Binder design against a TetR family transcriptional regulator

The binder covers a largely helical surface of its target, a TetR family transcriptional regulator. Alanine, leucine and phenylalanine side chains lie there among polar groups, with adjoining loops at the edges. The binder is a helical miniprotein of 86 residues. All structures and binding outcomes described here are computed, and none comes from an assay.

Target sequence: MRVAEFDREFVLRQAMLAFTQCGYAKTSMQKLTQVTGLHPGSLYAAFSNKKGVFLAAIEQYQTDKNQQFNAFFCNNAPVLPNLRAYLALVVTECLGGDSMKVCLLTKSITEVEGQDSQISKVLSDNLNAYEQAIAFQLNRAITQHEITPNRSAQQLARFFAMGLYGLRTYALTNNNAKDINQLADDLFSVISN

Starting binder sequence: GPLTPEQVKEMEKDQLDIILSMAELVFEIAKREQGPKSKFTPKTLKELKKVATKQFKKSFKKYGPKGFGDIFEEAKDVIREFLKKN

Predicted complex (target, then binder):
């Protein structure tokens, strides 16, 4: 059985759900074979161990989120209307209980390994890539005269990315729809004015 | 620049996936708000996805692949209206 014989994206998304629901420490390789549908040998061959599955699941999750963001944007199309729609999706995720999978995954890591520099680098690289994707779109908005800010696209993107993480973190302990929508509106108004 | 037919097809697929994911989230929110006595079942979700897909295709034809903001908002409205029927 070769590693490429299974749907890697499906397997990793199922693994991510297990880690989010049970935490890293309580998720066994047996549980992972159950939720992914893979034979144990296939899972070990592909990922080596639980940490390997966990790292791959983190990367897949962040790849999925970047793809989701980028799906709202197209070259030669307006930026701000599509960014507003993207933010509406983020608000919906916050209210639907999906908002803090990354935070829950980070808590799972802290429970078992705490100071793992490899995991920290993966998270940092994906955060930077996400910020750069936002900056690219805000640059397009400036070039297309949708906004005329007194800050660079990069500075606005950092602020917006911080705002999104803040919104998702806030929603973990406060899921009032009016408050979440108001915060999202405030975040959008800072970059659109 | 002009989009190729392959790019349009990929954008349509990606946009629909997002709409259906949104439908699932809104369904979960609505079910939670109804509480343990919720009338919402897996069958309800299946019908919601059909309605969302139908609206998506209509909106995609109207606005094209570059108008996803408008497509998204129309789909969101239809999803909300569907769930209000209960």
């Amino acid at each position: 059985m070769r590693v490429a014989e299974f749907d890697r994206e499906f397997v990793l998304r199922q693994a991510m759900l297990a880690f989010t629901q049970c935490g890293y420490a309580k998720t066994s390789m047996q549980k992972l074979t159950q939720v992914t549908g893979l034979h144990p040998g296939s899972l070990y061959a592909a990922f080596s161990n639980k940490k390997g599955v966990f790292l791959a699941a983190i990367e897949q999750y962040q790849t999925d989120k970047n793809q989701q963001f980028n799906a709202f944007f197209c070259n030669n199309a307006p930026v701000l209307p599509n960014l507003r729609a993207y933010l509406a999706l983020v608000v919906t995720e916050c209210l639907g209980g999906d908002s803090m999978k990354v935070c829950l995954l980070t808590k799972s890591i802290t429970e078992v390994e705490g100071q793992d520099s490899q995991i920290s680098k993966v998270l940092s690289d994906n955060l930077n890539a996400y910020e750069q994707a936002i900056a690219f779109q805000l640059n397009r908005a400036i070039t297309q005269h949708e906004i005329t800010p007194n800050r660079s696209a990069q500075q606005l993107a950092r602020f917006f990315a911080m705002g999104l993480y803040g919104l998702r973190t806030y929603a973990l302990t406060n899921n009032n729809a009016k408050d979440i929508n108001q915060l999202a509106d405030d975040l959008f108004s800072v970059i659109s004015n | 620049g002009p989009l190729t037919p392959e790019q349009v097809k990929e954008m349509e697929k990606d946009q629909l996936d997002i709409i259906l994911s949104m439908a699932e989230l809104v369904f979960e929110i609505a079910k939670r708000e109804q509480g343990p006595k919720s009338k919402f079942t897996p069958k309800t979700l299946k019908e919601l996805k059909k309605v969302a897909t139908k609206q998506f295709k209509k909106s995609f034809k109207k606005y094209g692949p570059k108008g996803f903001g408008d497509i998204f908002e129309e789909a969101k409205d239809v999803i909300r209206e569907f769930l209000k029927k209960n």

Each design makes one replacement in the parent, meaning the best binder so far, and is compared with it. The parent is initially the starting sequence, and a replacement is carried forward only if predicted binding improves. Both chains have a phenylalanine at position 72, so these are called binder F72 and target F72.

1. What does Q15->E, in the binder's first helix, do to binding? Prediction: Binding is much weaker, and the parent stays. In the parent, Q15 only grazes target A71, and the new design cannot be placed on the target with confidence. Glutamate has nearly the shape of glutamine, so the likely trouble is its negative charge or its inability to donate a hydrogen bond.

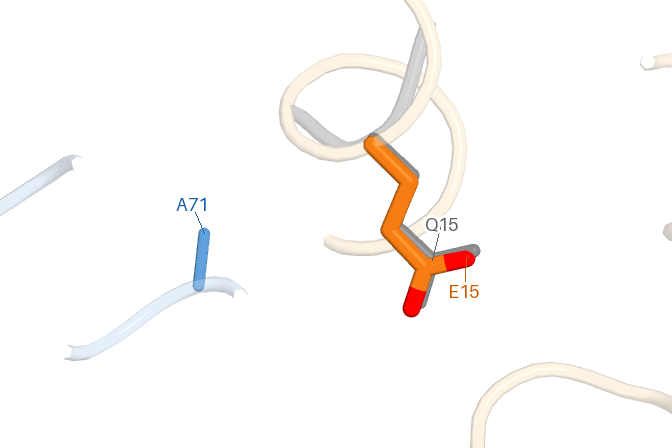
Q15->E is laid onto the parent's pose near target A71, with the old side chain gray, the new one orange and the target blue. These views use one predicted model apiece and draw its polar contacts as dashes; the description keeps to bonds found in a majority of the models.

2. How does the binder fare with R32->L, farther along the first helix? Prediction: It binds more weakly, so arginine is retained. Binder R32 donates a hydrogen bond to the backbone of target L95. A leucine side chain cannot do this, which may account for the loss, although the design yields no reliable bound structure to inspect.

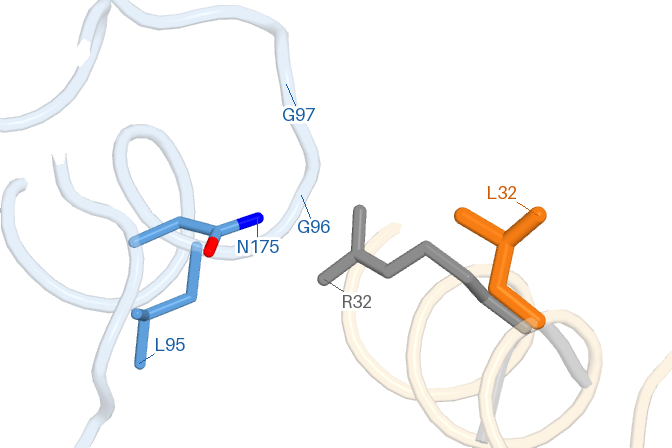
R32->L is overlaid on the parent's pose beside target L95, G96, G97 and N175.

3. What follows from G69->N in the binder's third helix? Prediction: Far weaker binding follows, and the replacement is dropped. The backbone of binder G69 forms a hydrogen bond with target N82. Having no side chain, glycine probably allows a close approach that asparagine obstructs, but the new arrangement is uncertain.

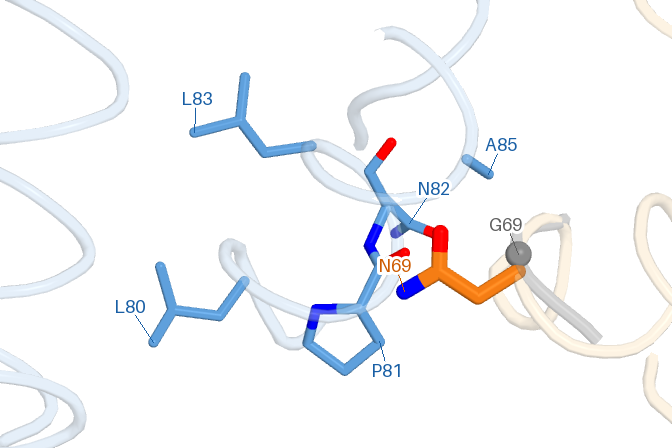
G69->N is superimposed on the parent's pose among target L80, P81, N82, L83 and A85.

4. Does I29->T, in the first helix, change binding? Prediction: Binding weakens, and isoleucine stays. Binder I29 rests against target L95 and G96, where a helix ends. Threonine keeps the branched shape but is smaller and more polar, so it plausibly covers this patch less well. Its own contacts cannot be assigned with confidence.

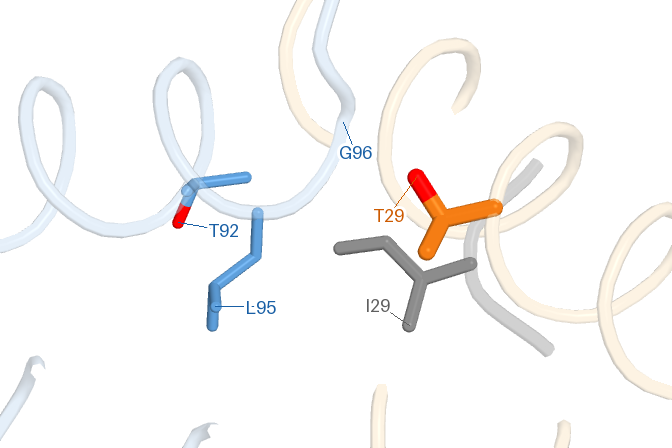
I29->T is shown with target T92, L95 and G96.

5. What is the effect of placing an aromatic ring in the first helix with R32->W? Prediction: The design binds much more weakly and is set aside. No dependable pose emerges. Tryptophan has a hydrogen bond donor, but on a rigid, bulky ring that may not reach the backbone of target L95 as the flexible arginine does.

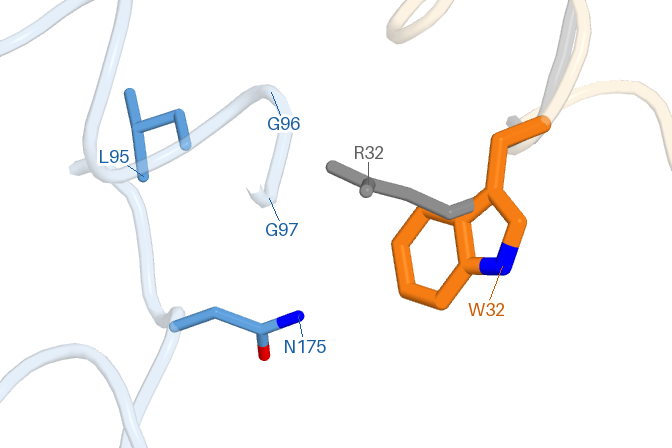
R32->W is laid onto the parent's pose near target L95, G96, G97 and N175.

6. How does a branched side chain, R32->I, compare with the parent's arginine? Prediction: Binding is far weaker, so R32 remains. Like leucine, isoleucine cannot supply the hydrogen bond to target L95. Its branching close to the backbone also suits a helix less well, a possible reason for the larger loss, though the complex is too uncertain to confirm this.

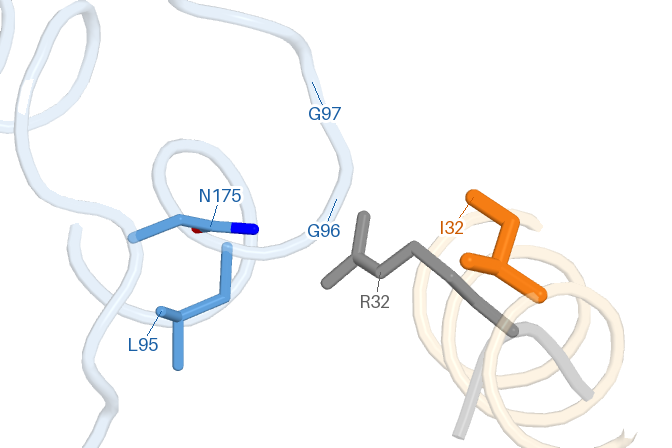
R32->I appears beside target L95, G96, G97 and N175.

7. What happens when I29->N puts an amide in the first helix? Prediction: Binding weakens sharply, and the parent is unchanged. The packing of binder I29 against target L95 and G96 gives way to a poorly defined complex. Both polar replacements here lose ground, and the more polar one loses more, suggesting that this patch prefers a hydrophobic partner.

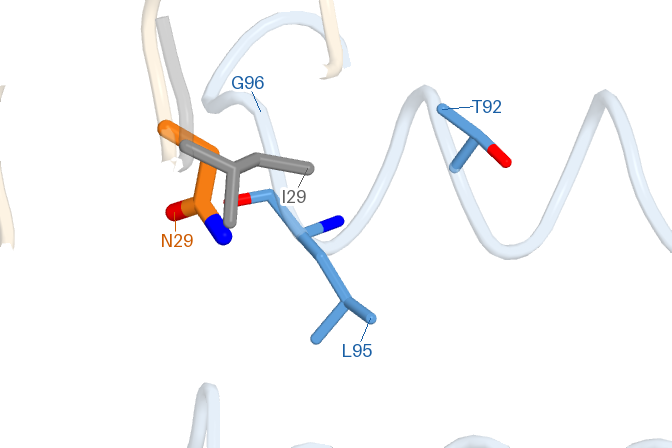
I29->N is overlaid on the parent's pose with target T92, L95 and G96.

8. Does L3->K, in the loop at the binder's N terminus, make a difference? Prediction: The design is a weaker binder and is not kept. Binder L3 lies against C74 in a target loop, a nonpolar contact that a charged lysine would presumably suit less well. Where the lysine settles is unclear.

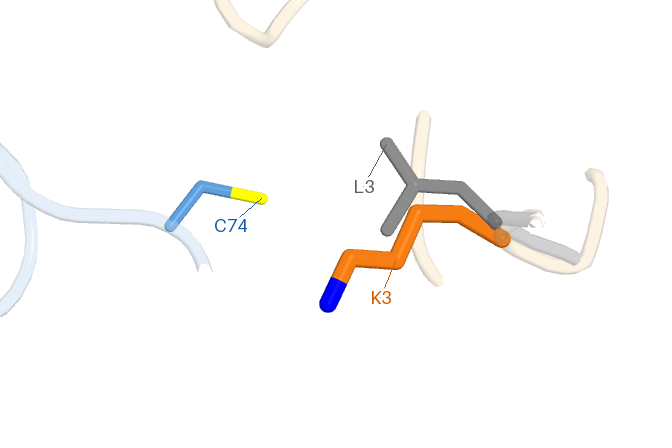
L3->K is superimposed on the parent's pose next to target C74.

9. What comes of enlarging a ring in the third helix with F68->W? Prediction: Binding becomes much weaker, and phenylalanine is retained. Binder F68 packs against target F72, whereas the tryptophan design finds no convincing fit. Both side chains are aromatic, so the extra bulk or different shape is the likely problem.

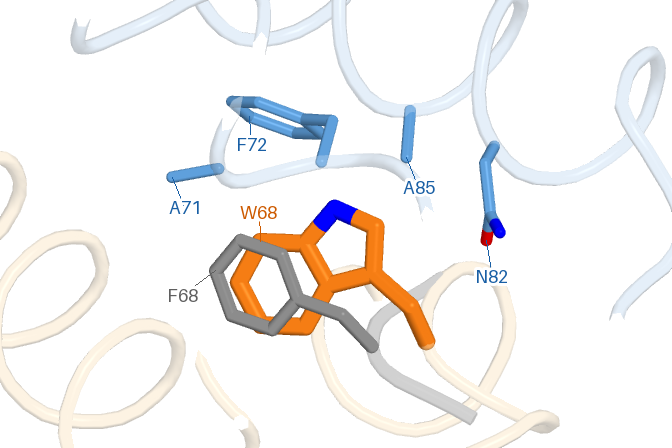
F68->W is shown among target A71, F72, N82 and A85.

10. How does binding respond to F72->M in the binder's third helix? Prediction: It is weaker than the parent's, so the replacement is discarded. Binder F72 sits on a hydrophobic patch formed by target F72, A85, A88 and L89. Methionine is also nonpolar, but its flexible chain may fill that space less well than a flat ring. Its placement is not reliably modelled.

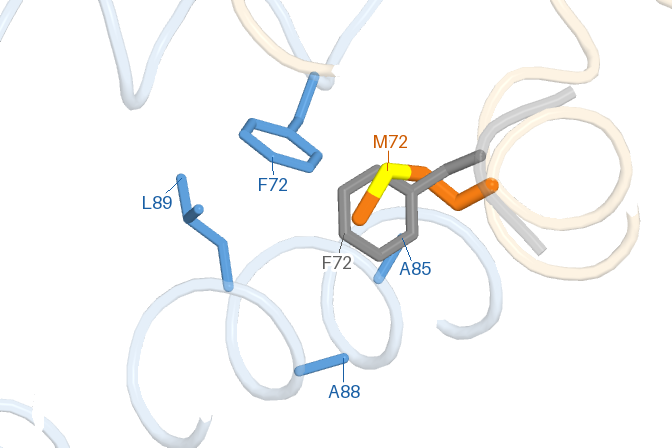
Binder F72->M appears with target F72, A85, A88 and L89.

11. What does a nonpolar replacement, Q15->L, do in the first helix? Prediction: It makes binding far weaker, and glutamine stays. The design has no trustworthy pose, and the parent's faint contact with target A71 hardly explains so large a loss. Neither leucine nor glutamate can donate a side-chain hydrogen bond, which hints that the glutamine amide matters.

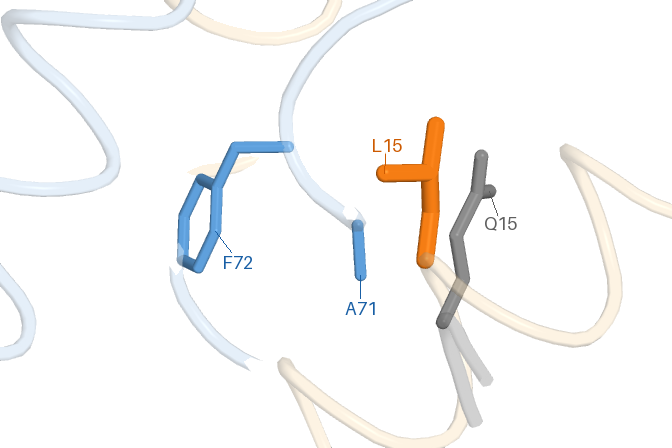
Q15->L is drawn beside target A71 and F72.

12. How does the binder fare with a larger aromatic in its third helix, F72->W? Prediction: Much weaker binding results, leaving the parent in place. Tryptophan may be too large for the space that phenylalanine occupies against target F72, A85, A88 and L89, though no firm bound structure shows this. Taken with methionine, it suggests that shape matters here as well as hydrophobicity.

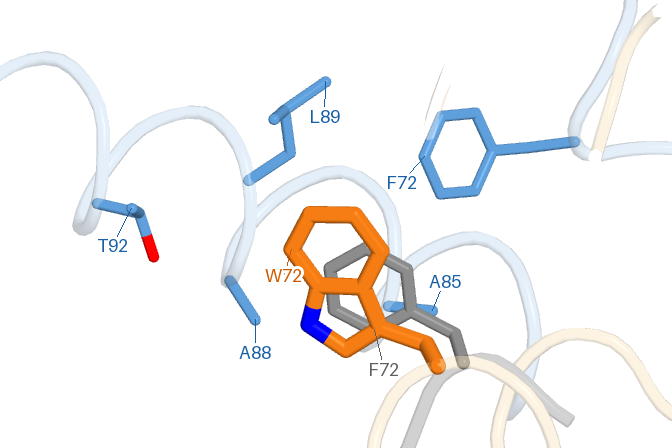
Binder F72->W is shown with target F72, A85, A88, L89 and T92.

13. What is the effect of reversing a charge in the first helix with E10->K? Prediction: Binding is much stronger, and this design becomes the parent. Neither E10 nor K10 of the binder keeps a steady contact with the target, and elsewhere binder K66 loses its packing against target A77. The contacts therefore do not explain the gain. Longer-range electrostatics or an effect on the binder's own fold are possibilities.

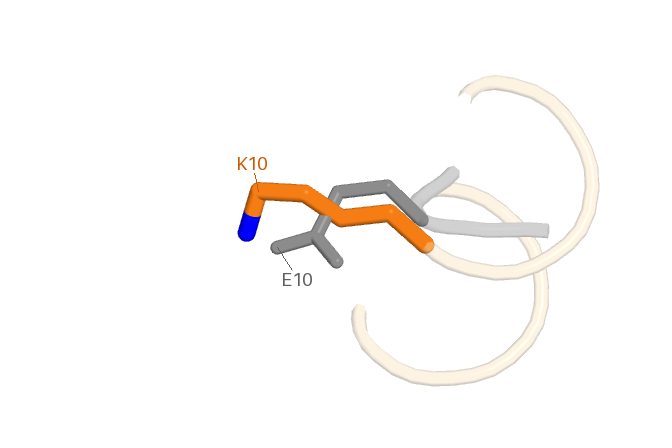
E10->K is shown with no target residue near enough to be drawn.

14. What follows from K66->G, in the loop before the binder's third helix? Prediction: The design binds far more strongly and becomes the parent, carrying both K10 and G66. Binder K66 leans on target C74, whereas G66 forms a hydrogen bond from its backbone to target N82. Binder Q15 also gains a hydrogen bond to the backbone of target A71. Glycine can adopt backbone angles that other residues disfavor, which may let the loop turn toward N82 and the binder seat better.

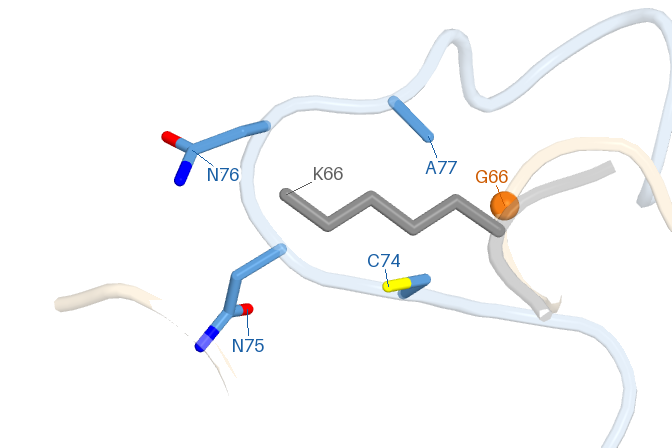
K66->G appears alongside target C74, N75, N76 and A77.

15. Does M22->L, midway along the first helix, alter binding? Prediction: Binding is about the same, so the parent keeps methionine. Binder M22 just brushes target L89, while L22 packs against target T92. The two nonpolar side chains are similar in size, and the shifted contact appears to bring no net benefit.

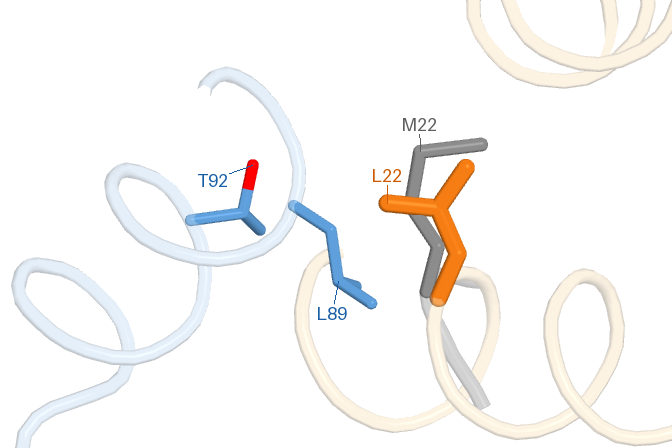
M22->L is drawn with target L89 and T92.

16. What happens with a polar side chain, F72->Q, in the binder's third helix? Prediction: Binding is greatly weakened, and the replacement is not kept. The design has no well-defined pose. Glutamine removes the ring that covers target F72, A85, A88 and L89, and would probably leave an amide short of hydrogen bond partners on that nonpolar patch.

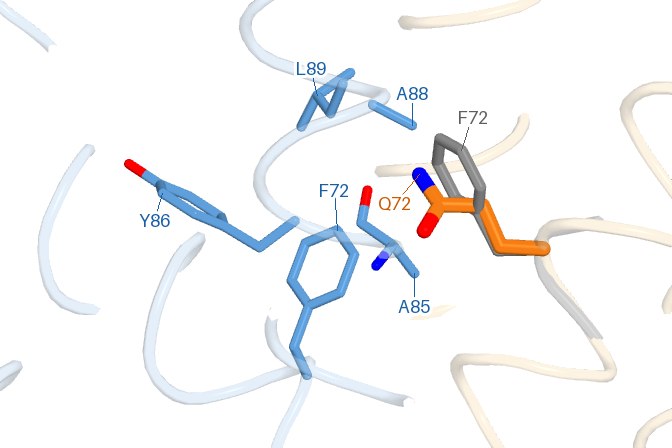
Binder F72->Q is laid onto the parent's pose among target F72, A85, Y86, A88 and L89.

The best design overall is E10->K/K66->G, whose predicted binding is far stronger than that of the starting binder.

Final binder sequence: GPLTPEQVKKMEKDQLDIILSMAELVFEIAKREQGPKSKFTPKTLKELKKVATKQFKKSFKKYGPGGFGDIFEEAKDVIREFLKKN

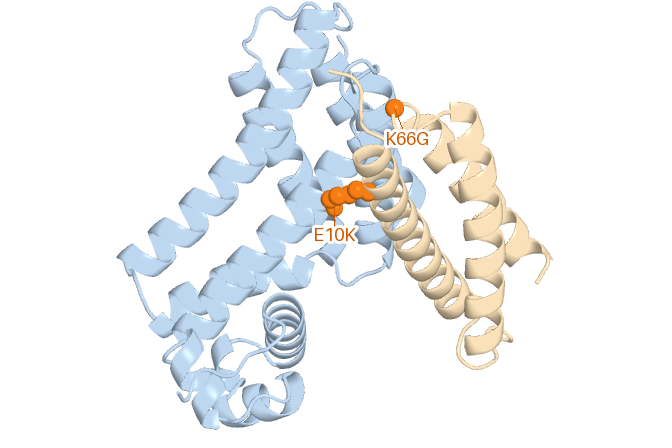
The whole final complex is shown with the target pale blue, the binder pale orange and the side chains that differ from the start as orange spheres.

The predictions favor a binder with closely fitted nonpolar side chains. Binder I18, F68 and F72 gather around target F72, and binder F72 also covers target A85, A88 and L89. Phenylalanine is preferred at binder positions 68 and 72 over every alternative tried. Binder L3 and M11 meet target C74, binder L25 lies on target T92 and E93, and binder I29 covers target L95 and G96. The roles of binder M11, I18 and L25 rest on the modelled structure alone.

Around this packing, the predictions favor hydrogen bonds that involve backbone atoms. Binder Q15 and R32 reach the backbone of target A71 and L95 respectively, while glycines at binder positions 66 and 69 offer their own backbone to target N82. Binder D14 also bonds to target Q67 in the final model, though no design tests it. Lysine is favored over glutamate at binder position 10 without a steady contact, and position 22 accepts methionine or leucine.

The replacements to avoid in the binder, because predicted binding is weaker, are tryptophan at 68 or 72, methionine or glutamine at 72, polar residues at 29, lysine at 3, hydrophobic residues at 32, glutamate or leucine at 15, and asparagine at 69.